The surface this nanobody covers lies along an exposed β-strand and a neighbouring helix of an acylphosphatase from Candidatus Altiarchaeales archaeon HGW-Altiarchaeales-1. Every structure here, and every judgement about binding, is computed rather than measured.

Target sequence: MYKIKIKGIVQGVGFRPFIYRECVKRNLNGYVKNTGEGVEVVIDDDIENFTEILKGEIPPLARIESYEIFDLNETDKFNGFKILESSEGKGISFVPADAL

Starting nanobody: QVQLVESGGGSVQAGGSLRLSCAASGNIGIIEFMGWFRQAPGKEREGVAALDKDGTLLYYADSVKGRFTVSLDNAKNTVYLQMNSLKPEDTALYYCAATVGTGVRGLLNPRRYDYWGQGTQVTVSA

In silico complex, binder last:
């Protein structure tokens, strides 16, 4: 399980819907949400496939200044990929994901 | 071949700051990632920080997160390690390293790295 913290011009520019669409297309499971510092993504596997999204064509108003990868050393799995509200994720213990 | 030369090591008191530099030369176009490693006396070499060739992906060991910053100056082919809030346990010989491998896993693992500098000593006194 990986957490990716993305900094830059990534809020209010269509970035979260973009991450959602690319993750669904690639069968990456997890979530994306806004944070005080940018955008947080969590995926349960395949970090290499995820980083290809960030190297591709991002929304025209978005800018990635940097991103950091954290290995959470967890084996739990998500069902599907979701966009979360900024306050979500606290107290979520791998709730059943919707098939979006 | 790739050559890496570290500089900027020295002695500081706890709470102080140092900035390490790593100048890369030779066939640097093959490099995918660069990293900083350290080895304290009697300990194994450990990863400190890493970045990709564009300076966009950043990776830090938990022990230095929030205190150290890695960065790249493409015009000078130089990687920096800014070390703030230094502690006695940061005392080590610091190495710059480079790899041609393309995966983003294990970037703090010394076994991933093909090219190494000579090291620069950092000493932090209480």

Residues are numbered sequentially along each chain, not by an antibody scheme. At the start, the binder's T56 and L58 in CDR2 form main-chain hydrogen bonds with the target's Y67, while L57 and Y59 rest against target I69. Framework residues Y60 and K65 meet target E68, and V104 and R105 in CDR3 reach the helix at target I47. Each candidate carries substitutions in the binder and is compared with the parent, the best design so far.

The first candidate changes L to R at position 58, G to R at position 103 and N to S at position 109. By the model, it is more likely to bind, and it becomes the parent. L58 lay against target S66, whereas R58 lies along the acidic E68 and extends the main-chain pairing from Y67 to I69. The binder's Y60 also bonds to the target's I69 backbone and meets F70, and Y59 reaches target D71, although CDR3 gives up some packing on the helix. Position 103 only grazes target E48 before and after, and position 109 has no lasting contact. Longer strand pairing is a plausible explanation, but no single substitution can take the credit.

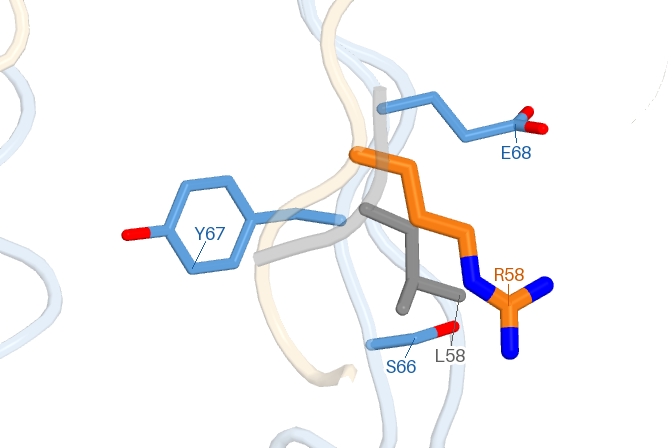
L to R at position 58 beside target S66, Y67 and E68, with the old side chain gray, the new one orange and the target's residues blue. The close-ups each come from a single predicted structure, whose polar contacts are dashed; only those that persist from model to model count as bonds in the text.

Changing L to R at position 57 and Y to F at position 59 makes binding far less likely, by the model. No reliable complex is predicted. In the parent, L57 sits against target Y67 and I69, and Y59 covers I69 and hydrogen-bonds to D71. The candidate puts a charge on a hydrophobic patch and removes the tyrosine hydroxyl, and either could matter.

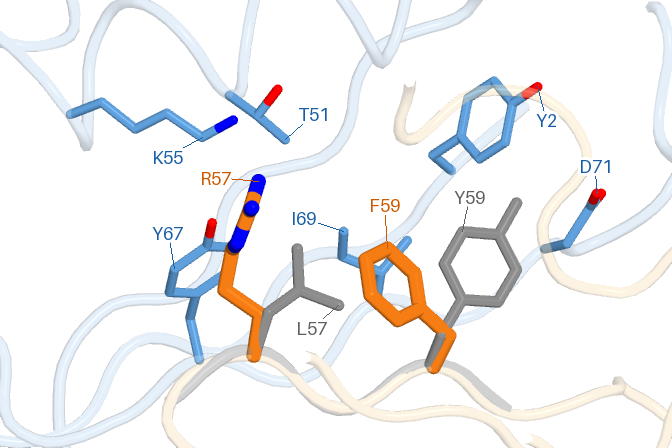
L to R at position 57 and Y to F at position 59, overlaid on the parent's pose near target Y67, I69 and D71.

With Y to S at position 59 and R to N at position 105, the model finds the nanobody less likely to bind. Serine is too short to replace the ring against target I69 and D71, and only brushes E68. N105 lacks arginine's salt bridge to target D46 and its backbone bond to E48. The binder shifts, and its R58 and Y60 lose their pairing with target I69. Either substitution could be responsible.

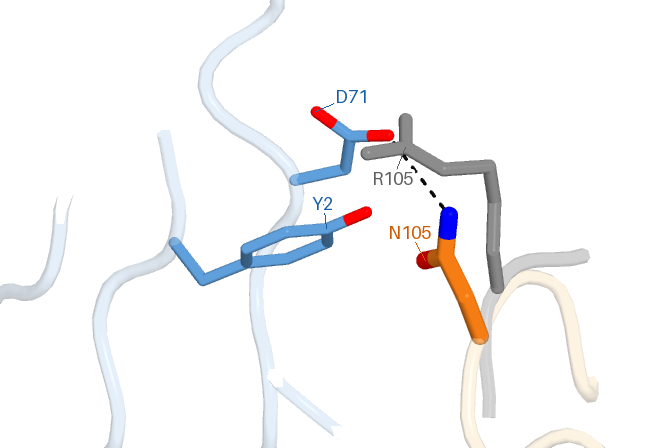
R to N at position 105 near target Y2 and D71, with the parent overlaid on the new pose.

The next candidate combines G to H at position 55, Y to D at position 59 and R to W at position 103. It is far less likely to bind, by the model, which cannot place it with confidence. G55 and R103 had only skimmed target S66 and E48, respectively, and both become bulky rings. Aspartate at 59 would face the target's D71, so repulsion is one possible cause.

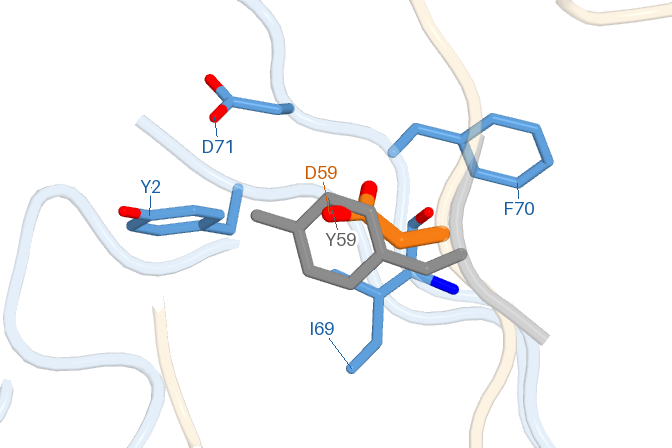
Y to D at position 59, overlaid on the parent's pose near target I69, F70 and D71.

L to F at position 57, together with R to S at position 103, leaves the nanobody far less likely to bind in the model. No dependable pose emerges. Phenylalanine stays hydrophobic, but its rigid ring may fit poorly where leucine met target Y67 and I69. The loss of arginine near target E48 could also contribute.

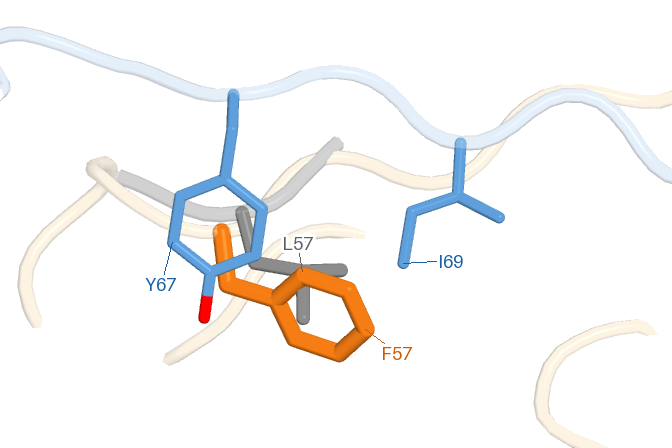
L to F at position 57 beside target Y67 and I69.

Another candidate takes G to Q at position 55, L to Q at position 57 and Y to K at position 59. The model rates it much less likely to bind and finds no trustworthy arrangement. Both binder side chains that covered target I69 become polar, which plausibly weakens the hydrophobic contact, though the added bulk near target S66 may play a part.

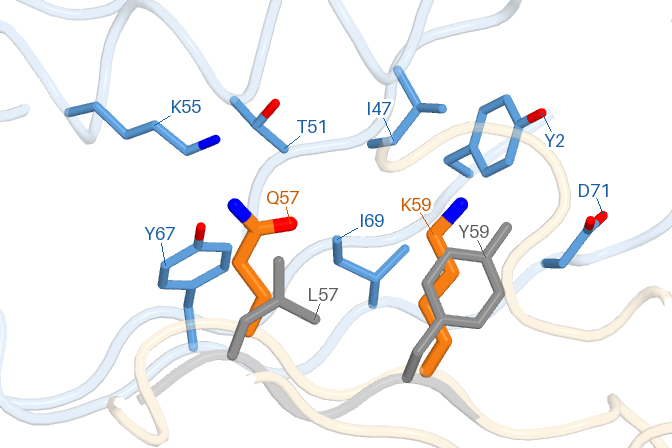
L to Q at position 57 and Y to K at position 59, overlaid on the parent's pose near target Y67, I69 and D71.

Y to R at position 59, made alone, gives a candidate less likely to bind, by the model. Arginine still lies against target I69 and forms a salt bridge with D71, but the binder's Y60 loses its main-chain bond to D71. Matching the charge appears not to make up for the ring, even with new CDR3 contacts to target D45 and E48.

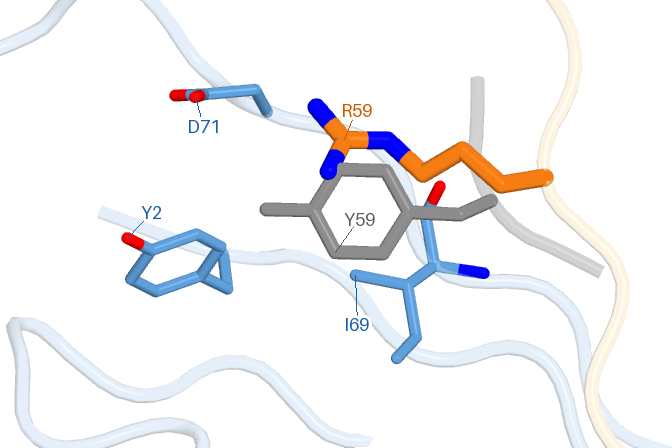
Y to R at position 59 beside target Y2, I69 and D71.

On its own, L to R at position 57 makes the nanobody far less likely to bind, according to the model. Leucine's contacts with target Y67 and I69 give way to an uncertain pose. A long, charged side chain seems ill suited to this patch. This substitution is enough to account for the earlier result in which it accompanied F59, so the effect of F59 remains unknown.

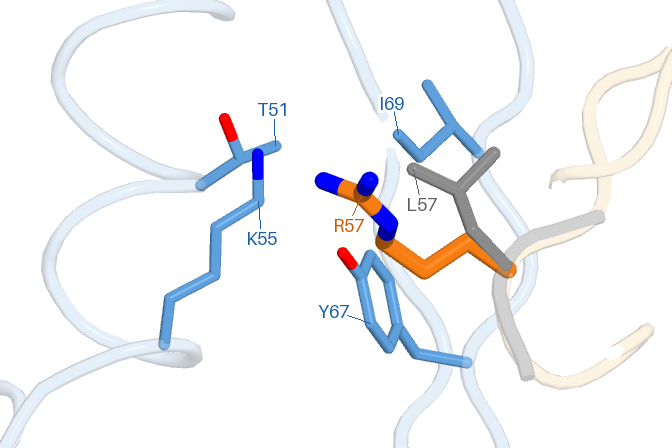
L to R at position 57, overlaid on the parent's pose near target T51, K55, Y67 and I69.

When G to L at position 55 is paired with Y to N at position 59, binding is far less likely, by the model. The complex again has no reliable geometry. Leucine adds bulk where glycine skimmed target S66, and asparagine offers little surface to cover target I69. Their effects cannot be separated here.

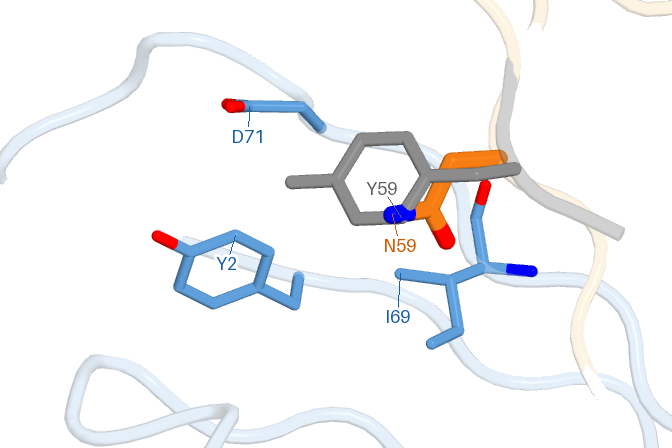
Y to N at position 59, overlaid on the parent's pose near target Y2, I69 and D71.

A candidate with only L to Y at position 57 is, by the model, far less likely to bind. It cannot be positioned with confidence. As with the phenylalanine candidate, the result suggests that the space beside target Y67 and I69 takes an aliphatic chain more readily than an aromatic ring.

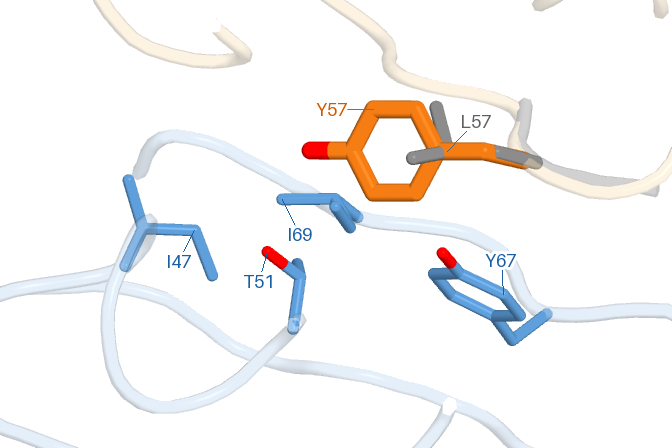
L to Y at position 57, overlaid on the parent's pose near target I47, T51, Y67 and I69.

Changing T to L at position 56 and L to M at position 57 yields a candidate far more likely to bind, by the model. It becomes the parent. L56 keeps threonine's main-chain bond and packing with target Y67 and adds contact with S66. M57, flexible and nonpolar, meets target Y67 and I69 as leucine did. The added contact points toward position 56, although the two changes come together.

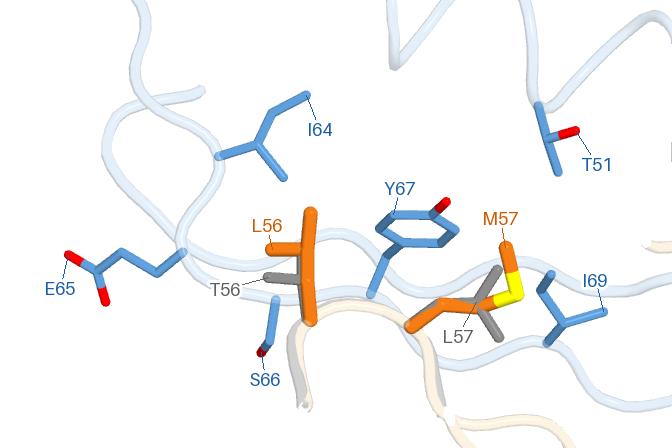
T to L at position 56 and L to M at position 57 beside target I64, S66, Y67 and I69.

In this parent, Y to L at position 59 makes binding less likely, as the model sees it. Leucine preserves the contact with target I69 but neither reaches D71 nor can offer it a side-chain hydrogen bond. Hydrophobicity apparently supplies only part of what tyrosine provides.

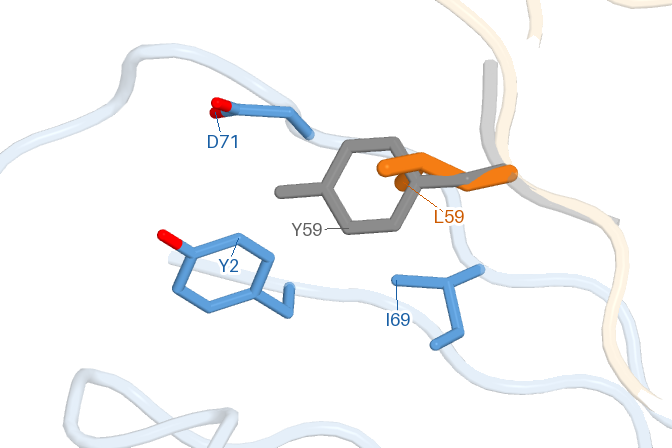
Y to L at position 59 beside target Y2, I69 and D71.

With Y to N at position 59 as its sole substitution, a candidate is far less likely to bind, by the model. Asparagine bonds to the backbone of target I69 in place of tyrosine's contacts with I69 and D71. The binder shifts: its R58 and Y60 lose their pairing with target I69, and Y60 leaves F70. New bonds from the binder's Y60 and K65 to target E68 do not appear to compensate. As in the serine candidate, a small polar residue at 59 accompanies disrupted strand pairing.

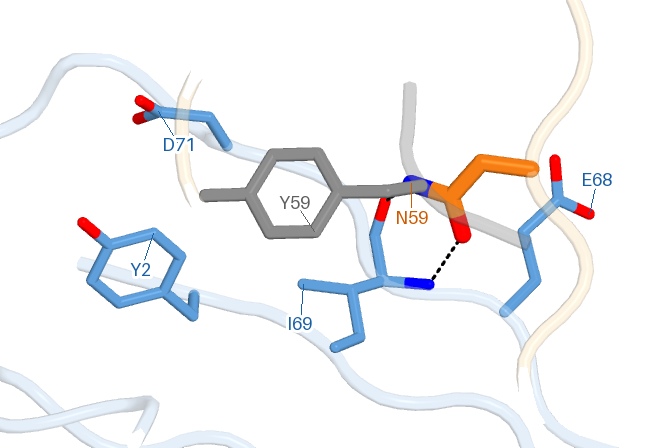
Y to N at position 59 beside target E68, I69 and D71.

R to N at position 105, now made alone, is judged by the model more likely to bind and is carried forward. In this parent, arginine's only steady contact is a backbone hydrogen bond to target E48. Asparagine retains it, adds a further hydrogen bond and packs against E48, probably because a short amide fits close to the helix. This suggests that S59 drove the earlier decline, though that candidate had a different parent.

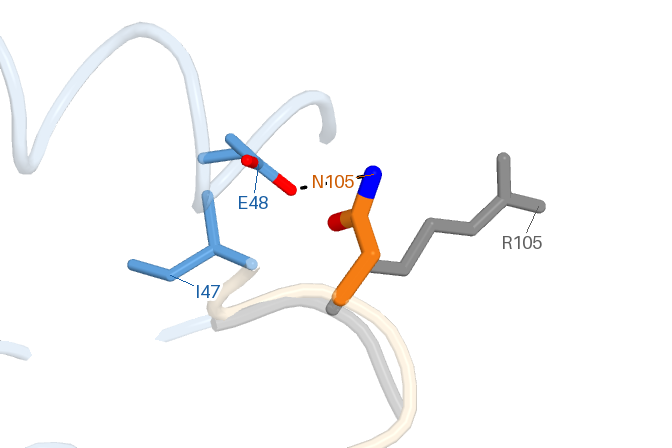
R to N at position 105 beside target I47 and E48.

Reverting L to T at position 56 leaves a candidate that the model considers far less likely to bind. Threonine keeps the main-chain bond and packing with target Y67 but loses leucine's contacts with I64 and S66. Because M57 stays in place, this comparison isolates the value of L56, which likely comes from its greater nonpolar reach.

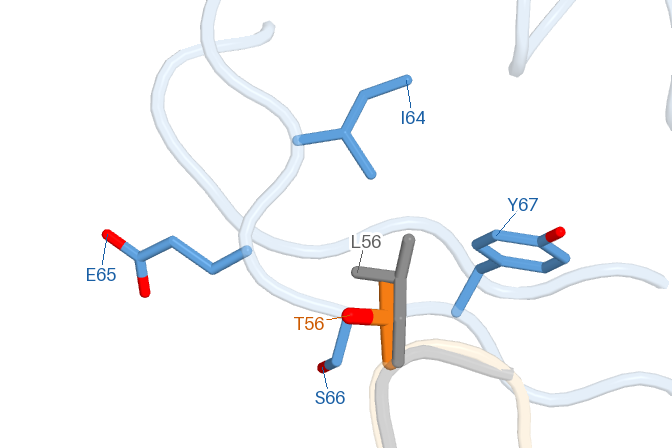
L to T at position 56 beside target I64, S66 and Y67.

A further candidate has L to F at position 56, N to E at position 105 and L to P at position 108. By the model it is far less likely to bind, with no credible pose. A ring replaces the leucine fitted against target I64, S66 and Y67, a negative charge approaches target E48, and proline constrains CDR3 where it grazed target D71. Any of these could be at fault.

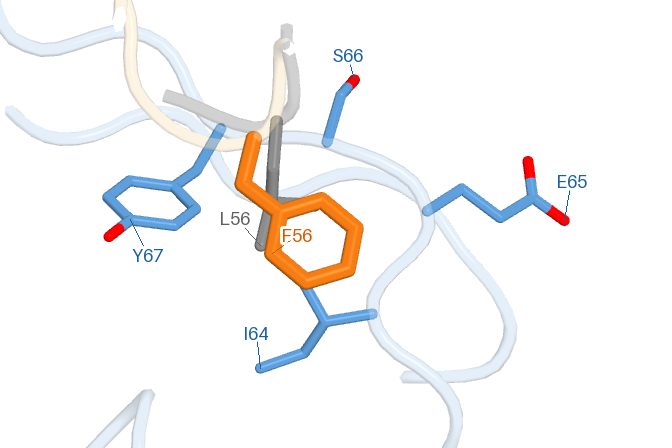
L to F at position 56, overlaid on the parent's pose near target I64, S66 and Y67.

L to Y at position 56, R to N at position 58 and Y to R at position 59 together make binding much less likely in the model. The placement is again uncertain. The candidate alters the side chains meeting target I64, E68 and D71 all at once. R59 was already unfavorable in an earlier parent, so the result says little about Y56 or N58 individually.

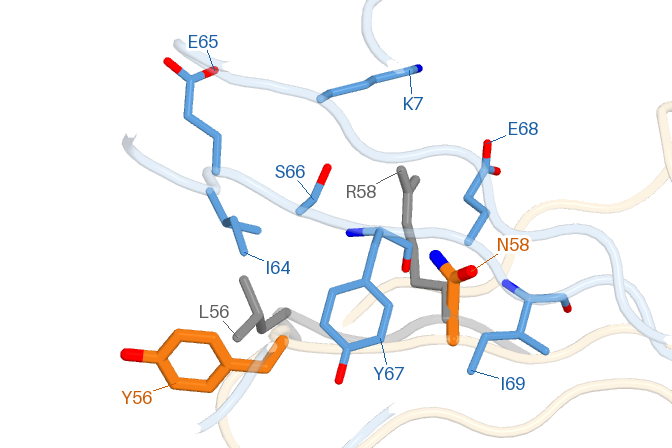
L to Y at position 56 and R to N at position 58, overlaid on the parent's pose near target K7, I64, Y67 and E68.

After N to H at position 105, the nanobody is less likely to bind, by the model. Histidine keeps the backbone bond to target E48 but loses asparagine's other hydrogen bond and its packing, and the binder's L56 slips off target S66. Like arginine, histidine seems to fit this spot less closely than the small amide.

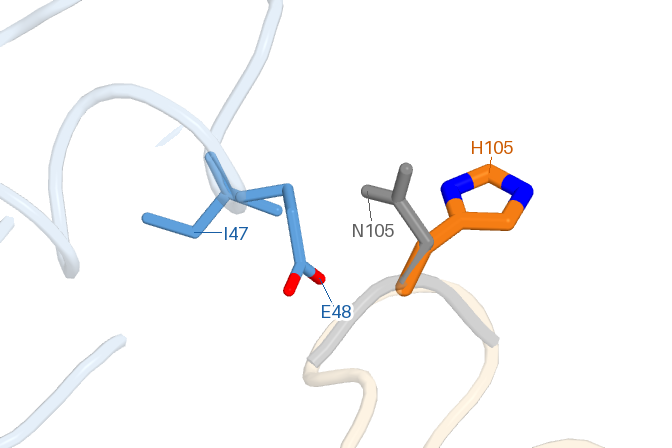
N to H at position 105 beside target I47 and E48.

The best design overall carries L56, M57, R58, R103, N105 and S109. By the model, it is far more likely to bind than the starting nanobody, and its interface is predicted with confidence.

Final nanobody: QVQLVESGGGSVQAGGSLRLSCAASGNIGIIEFMGWFRQAPGKEREGVAALDKDGLMRYYADSVKGRFTVSLDNAKNTVYLQMNSLKPEDTALYYCAATVGTRVNGLLSPRRYDYWGQGTQVTVSA

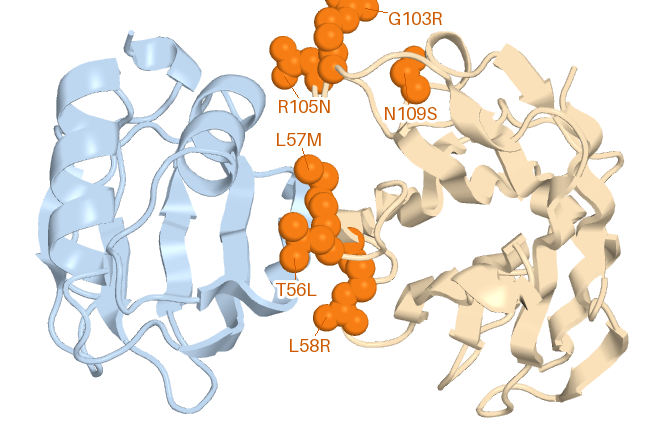
The whole final complex, with the target pale blue, the binder pale orange and the side chains that differ from the start as orange spheres.

For this target, the predictions favor a binder that pairs its backbone with the strand at Y67, I69 and D71, using binder positions 56, 58, 60 and 62. Along that pairing, they favor leucine at 56 to cover target I64, S66 and Y67, an aliphatic residue such as methionine or leucine at 57, and tyrosine at 59 to span target I69 and D71. R58 lies along target E68 but also near the like-charged K7, and its own contribution is never isolated. At the helix, the binder's V104 covers target I47, E48 and T51, and asparagine is preferred to arginine or histidine at 105.

The predictions disfavor threonine at 56, arginine or tyrosine at 57, and every isolated replacement of Y59, especially the small, polar asparagine. Larger residues at 55 and aromatic rings at 56 appear only in unfavorable combinations, so the case against them is weaker.